# Designing a minibinder against an archaeal DUF1805 domain-containing protein

Target sequence: MVFIEQIKLKGGIALGLKFEMQHASLIVVKAERGFVMCGYLDISTAEKLGDVAVRVSGVNTFEDVLTAEVKSITPQAKELGITLGMRAKDALELMF

Starting binder, 82 residues: SESFFREFLNEMRDMFSEVFREVFSSSDPEVKDEFESLMSEFESAVSSVTDEEDAFRIAFRFTIRFLDVVESILSSESRRRR

This is the structural model for those sequences.
Amino acid sequence: MVFIEQIKLKGGIALGLKFEMQHASLIVVKAERGFVMCGYLDISTAEKLGDVAVRVSGVNTFEDVLTAEVKSITPQAKELGITLGMRAKDALELMF
Amino acid sequence: SESFFREFLNEMRDMFSEVFREVFSSSDPEVKDEFESLMSEFESAVSSVTDEEDAFRIAFRFTIRFLDVVESILSSESRRRR
Repeated sequence: MVFIEQIKLKGGIALGLKFEMQHASLIVVKAERGFVMCGYLDISTAEKLGDVAVRVSGVNTFEDVLTAEVKSITPQAKELGITLGMRAKDALELMF
Repeated sequence: SESFFREFLNEMRDMFSEVFREVFSSSDPEVKDEFESLMSEFESAVSSVTDEEDAFRIAFRFTIRFLDVVESILSSESRRRR
């Protein structure tokens, strides 16, 4: 089952996608310059590609993502001022 | 397991196409060309998938690219002036 949603934030509109699989979900919230990814995926690929990316865990809804703590970041995300433990909503605001 | 990979990728393709049809039916021709190019590249990547890890990475990467196209469409609509 697939869900796509616009998420209005202070800096702009982010796009959320949730793809439900049998025992796991792919969930992403993408802003203009980067994105938040779920803990299902290894952030090392995003790092190799030079993405502005952060990873969260324990999330099932777009609201869960916005309130979750950042667990991993890519170097490019760090350059924008994003830090571990930051709320993903705040990290997304730095990606507009 | 091959059946699972193919079903997963097919659902993504169908979802991308459905969103494009419903939201961007009157899109700028350049954005339409960009979407069609993306879908062609997606099909090519799917044809060379060999395992579950590659399939999921392809799916995730193309999701990001698809959302980039969606953002481009929404921006071009707001920049249009008359």

Every structure and binding outcome described here was computed, not measured in an experiment.

## Aromatic positions on binder helices 1 and 3

The first variant, F16Y/L67F, underperformed the starting design in silico. Neither sequence settled into a reliable pose on the target, so contacts could not explain the difference. The starting design remained the incumbent.

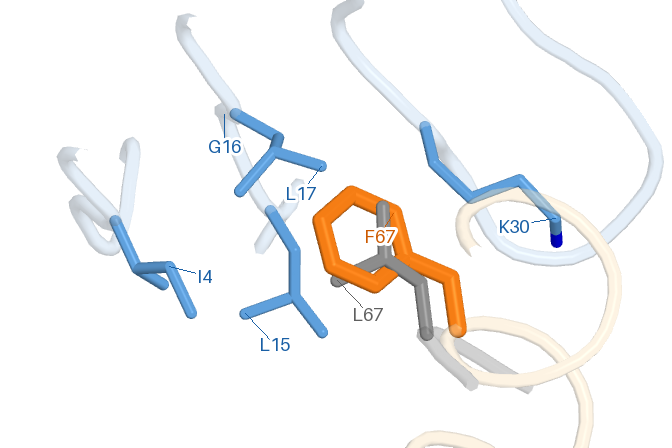
L67F near target L15, L17 and K30, with the old side chain in gray, the new one in orange and target residues in blue. The close-ups each come from a single predicted structure, whose polar contacts are dashed; some don't hold up in repeat predictions, and the text doesn't count them.

F56W was predicted to be advantageous and became the incumbent. The binder now had a credible pose, with W56 on helix 3 lying against target M21, A24, L26 and L41. The larger ring probably gave it a foothold on this hydrophobic patch.

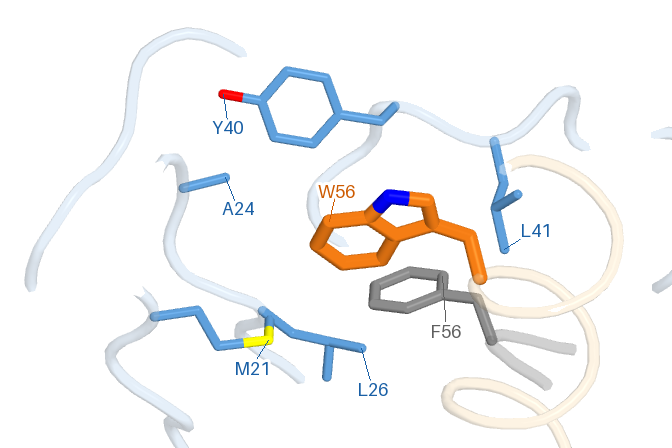
F56W with target M21, A24, L26, Y40 and L41.

F8L/I64E/L74K was predicted to be severely damaging and was discarded. In the incumbent, binder F8 had touched target M21, I64 had rested on V28 and F35, and L74 had met Q6. The variant had no dependable pose. Putting a charge against V28 and F35 was a plausible cause, although the three changes were not separated.

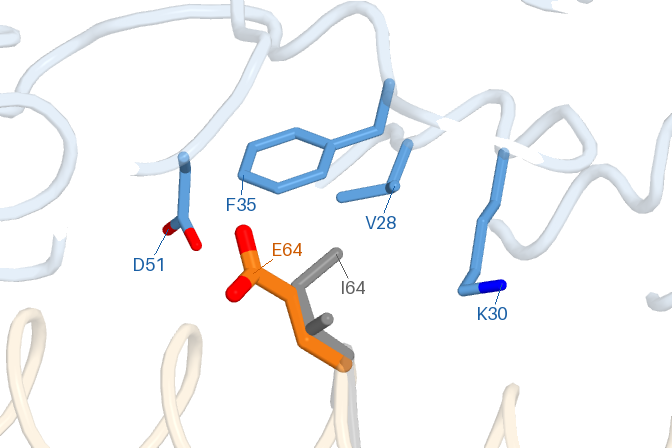
I64E, laid onto the earlier design's pose, with target V28, K30, F35 and D51.

## Around the target's Y40–D42 loop

W56Q/I64M outperformed the incumbent in silico and replaced it. The pose shifted: Q56 gave up the tryptophan's contacts with target M21, A24 and L26 and hydrogen-bonded to the backbone of Y40 and D42. Binder F8 gained target A24, L26 and Y40, while M64 kept the isoleucine's partners, V28 and F35. An amide suits exposed loop backbone, and F8 appeared to take over the vacated patch, but neither change was tested alone.

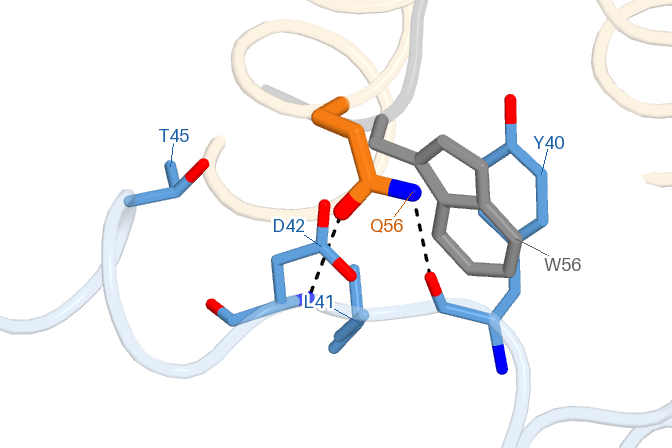
W56Q with target Y40, L41, D42 and T45, the old binder laid onto the new pose.

The next variant, M12V/E53W, underperformed in silico and was dropped. On helix 1, M12 had lain against target F19 and M21, whereas the shorter valine only grazed F19. On helix 3, W53 leaned on target T45 and K48 but gave up the glutamate's salt bridge to K48. Either loss could have mattered.

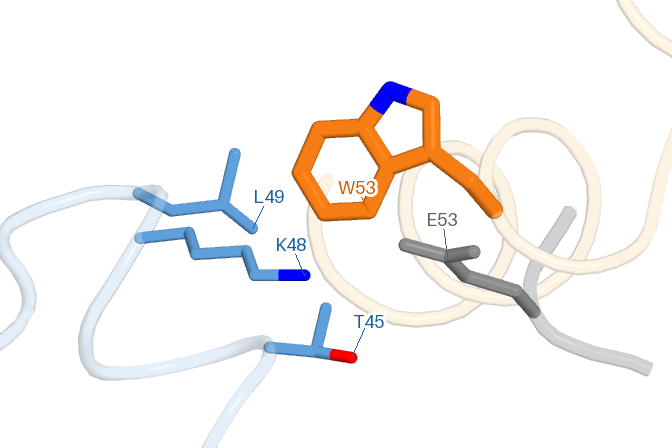
E53W with target T45, K48 and L49.

## The target's strands

M15R was predicted to be tolerated, with no clear gain, and was not kept. The arginine held the methionine's contacts with target V2 and F19 but lost M1 and M21. Binder E18 gained a hydrogen bond to the backbone of target V2, and binder V19 reached target F19, which may have offset the losses.

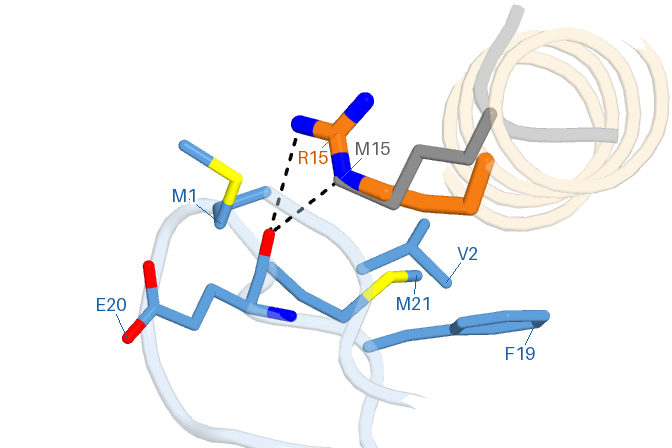
M15R with target M1, V2, F19, E20 and M21.

With L67F/L74F, the binder outperformed the incumbent in silico, and both changes were carried forward. F67 kept the leucine's partners, target L15, L17, V28 and K30, while F74 added L15 to the existing contact with Q6. The broader rings probably covered this largely hydrophobic strand surface more fully. L67F had also been part of the first variant, but with a different companion change and no settled pose.

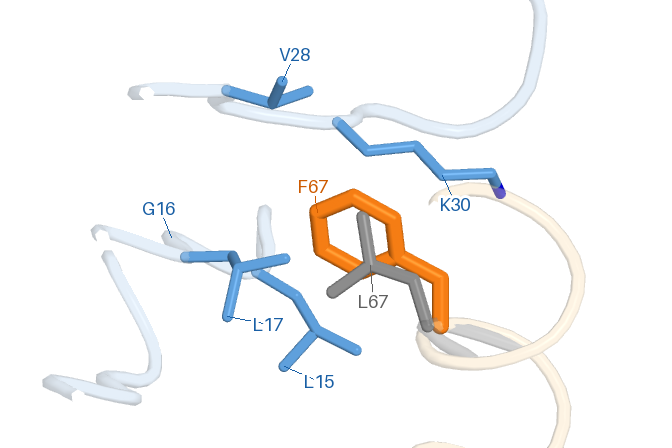
L67F with target L15, G16, L17, V28 and K30.

M15R, tried on this new incumbent, was predicted to be damaging and was set aside. R15 again lost target M1 and M21, this time adding a hydrogen bond to the backbone of E20. Elsewhere, binder F4, M12 and F66 lost touch with target Y40, M21 and I4, respectively. The value of the arginine apparently depended on the surrounding packing.

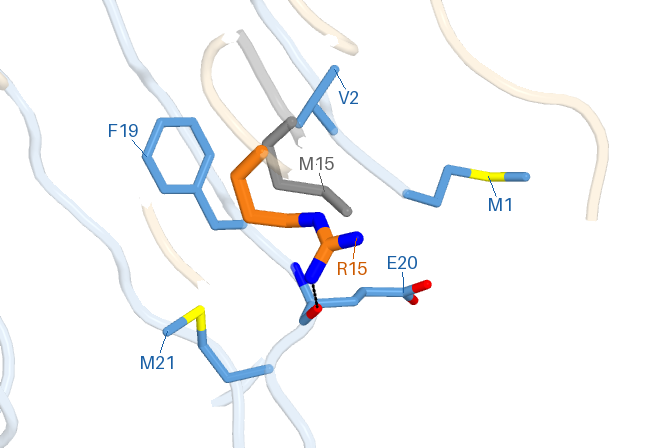
M15R with target M1, V2, F19, E20 and M21.

## Target residues Y40 to D51 and their neighbors

F16L/Q56A underperformed by a wide margin in silico and was rejected. Binder F16 had rested on target F19, and Q56 had bonded to the backbone of Y40 and D42 while touching L41 and T45. Neither replacement kept a steady contact, and binder F8 also lost target Y40. Alanine can neither reach the loop nor hydrogen-bond through its side chain, which likely contributed, though the loss of F16 may have too.

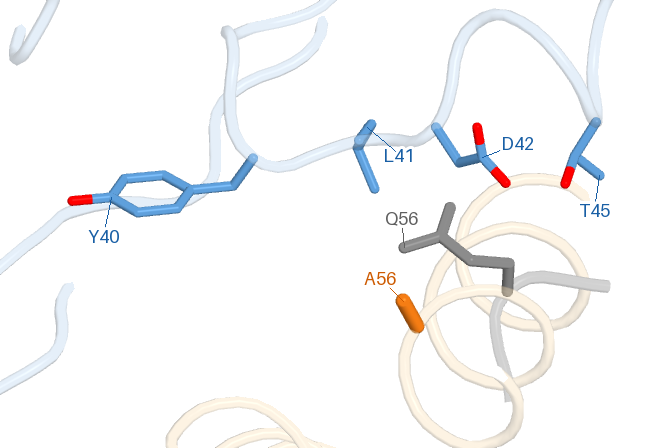
Q56A with target Y40, L41, D42 and T45.

For E53D/F60Y/F66M, the predicted effect was damaging, so the incumbent stood. The shorter D53 lost the salt bridge to target K48. Y60 kept most of the pocket formed by target F35, M37, L41, T45, A46 and L49, losing L41 but hydrogen-bonding to D51. M66 only brushed target L17, where F66 had covered I4 and L17. The new hydrogen bond seemed insufficient to repay these losses.

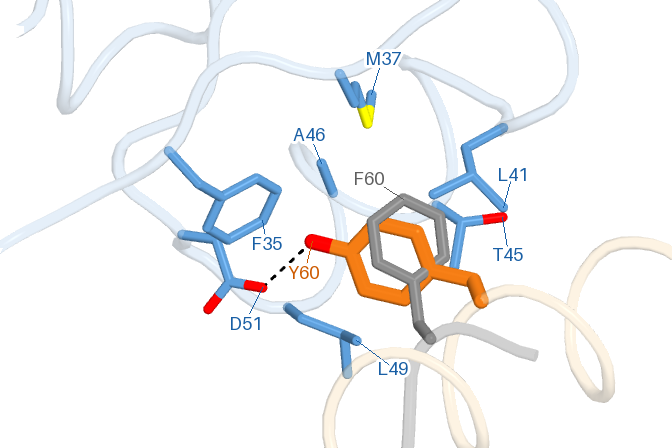
F60Y with target F35, M37, L41, T45, A46, L49 and D51.

F8H/T63V also underperformed in silico and was not retained. H8 kept target M21 and Y40 but lost A24, and binder F4 came away from Y40. Position 63 made only glancing contact with target L17, L26 and V28 as either residue. This suggested that the smaller, more polar histidine suited the patch less well than phenylalanine.

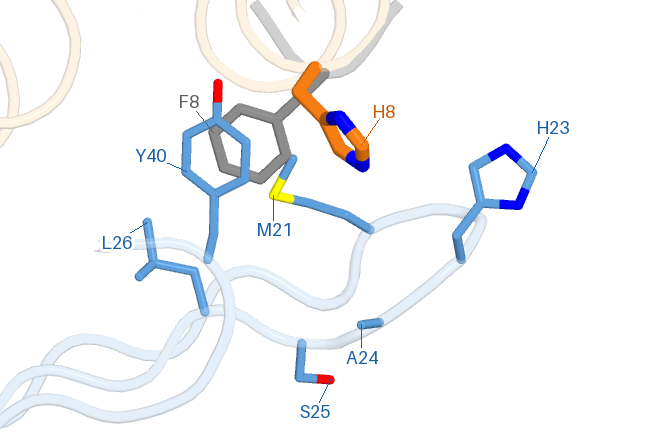
F8H with target M21, H23, A24, L26 and Y40.

M12I/M15R/F60I came out about level with the incumbent in silico and was not adopted. I12 traded target F19 and M21 for L26, and R15 again exchanged M1 and M21 for a bond to the E20 backbone. I60 retained target L41, T45, A46 and L49 but no longer reached F35 or M37. Binder R57 and R61 gained contact with L49, perhaps compensating for the smaller side chain.

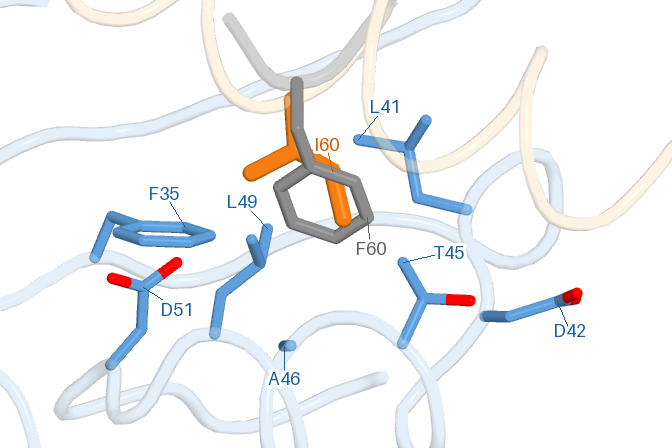
F60I with target F35, L41, T45, A46 and L49.

## Target V2, I4 and F19 and the adjoining strands

M15R/F66L was predicted to be advantageous and became the incumbent. R15 touched target V2 and F19 and bonded to the E20 backbone, as it had before. L66 kept target L17 and exchanged I4 for F19, while binder M12 moved from target M21 to L26. Since M15R alone had underperformed on the same incumbent, F66L made the difference, possibly by fitting better beside F19. Whether it needed the arginine was not tested.

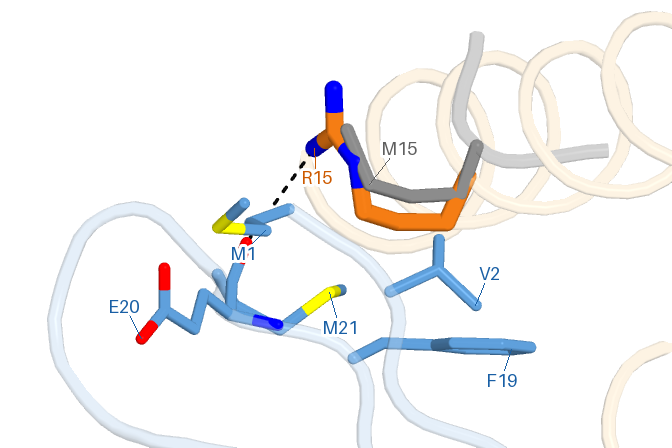
M15R with target M1, V2, F19, E20 and M21.

E22Q/V69I/V70L outperformed that design in silico, and all three changes were kept. Binder E22 had made no stable contact, whereas Q22 hydrogen-bonded to the backbone of target V2. Unlike a carboxylate, an amide can donate to a backbone carbonyl. L70 kept the valine's partners, target I4 and L15, and position 69 stayed off the interface. Binder L66 lost target L17 and F19. The new bond was a plausible source of the gain, but it was not isolated.

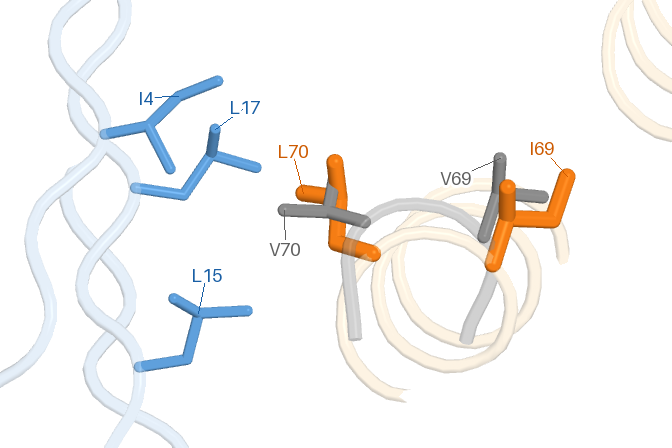
V70L and V69I with target I4, L15 and L17.

The predictions rated S48K/I58V/T63I as tolerated but no better, leaving the incumbent in place. Binder positions 48 and 58 had no lasting target contact before or after. I63 reached target L26 and L41, where threonine had only skimmed V28, and binder L66 regained target L17 and F19. However, binder M12 lost L26, so I63 may partly have replaced existing packing.

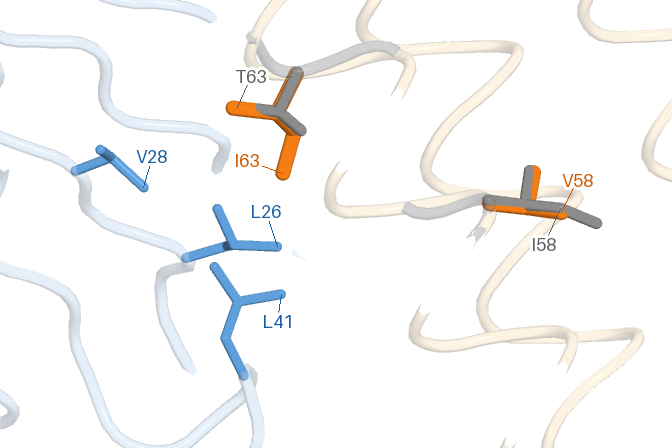
T63I and I58V with target L26, V28 and L41.

V19A/D33S/T63I was likewise predicted to be neutral and was not kept. Binder V19 had contacted target V2, I4 and F19, while alanine scarcely reached V2. Position 33 on helix 2 stayed clear of the target. I63 again met target L26 and L41, with L66 regaining its contacts and M12 losing L26, and binder L70 lost target L15. Gains and losses may have canceled.

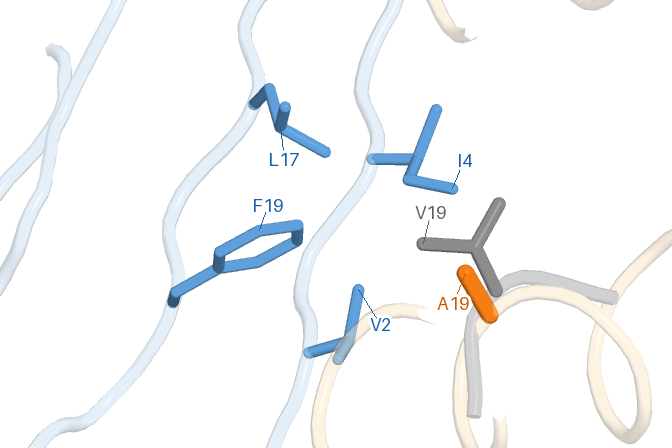
V19A with target V2, I4, L17 and F19.

## The complex and what the target asks of a binder

The best design overall was the incumbent established by E22Q/V69I/V70L. It far outperformed the starting design in silico and had a confidently predicted interface. Relative to the start, it carried M15R/E22Q/F56Q/I64M/F66L/L67F/V69I/V70L/L74F.

Final sequence: SESFFREFLNEMRDRFSEVFRQVFSSSDPEVKDEFESLMSEFESAVSSVTDEEDAQRIAFRFTMRLFDILESIFSSESRRRR

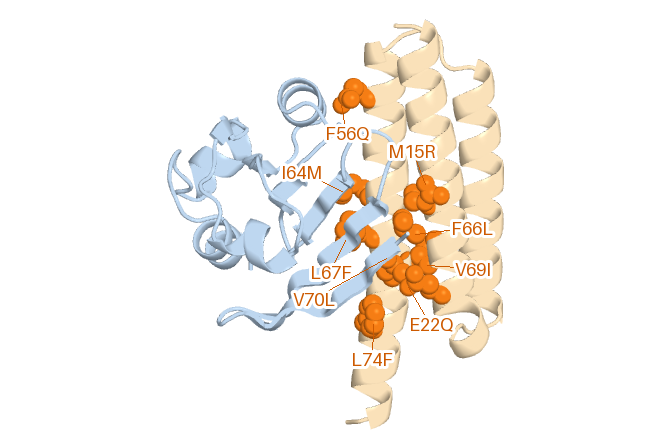
The whole final complex, with the target in pale blue, the binder in pale orange and side chains that differ from the start as orange spheres.

The predictions favored two binder helices laid across a mostly hydrophobic surface, with polar side chains meeting exposed backbone at its edges. On helix 3, they favored Q56 for the backbone of target Y40 and D42, and a hydrophobic residue at 60 for the pocket around target L41, A46 and L49. Phenylalanine reached furthest into it, to F35 and M37, though isoleucine was tolerated in combination. Binder M64, F67, L70 and F74 covered the target's strands from F35 to I4 and Q6. Glutamates at binder 53 and 71 paired with target K48 and K30.

On helix 1, the predictions favored F8 against target M21, L26 and Y40, with hydrophobic M12 on L26 and F16 on F19. Binder E11 bonded to the backbone of target Q22, and binder E18 and Q22 to that of V2. Arginine at 15 was part of a gain only alongside L66.

The predictions disfavored variants that put charges at binder 64 and 74, shortened F16 and Q56, removed the salt bridge at 53, or made F8 more polar. Each of these came with other changes, so they are cautions rather than isolated effects.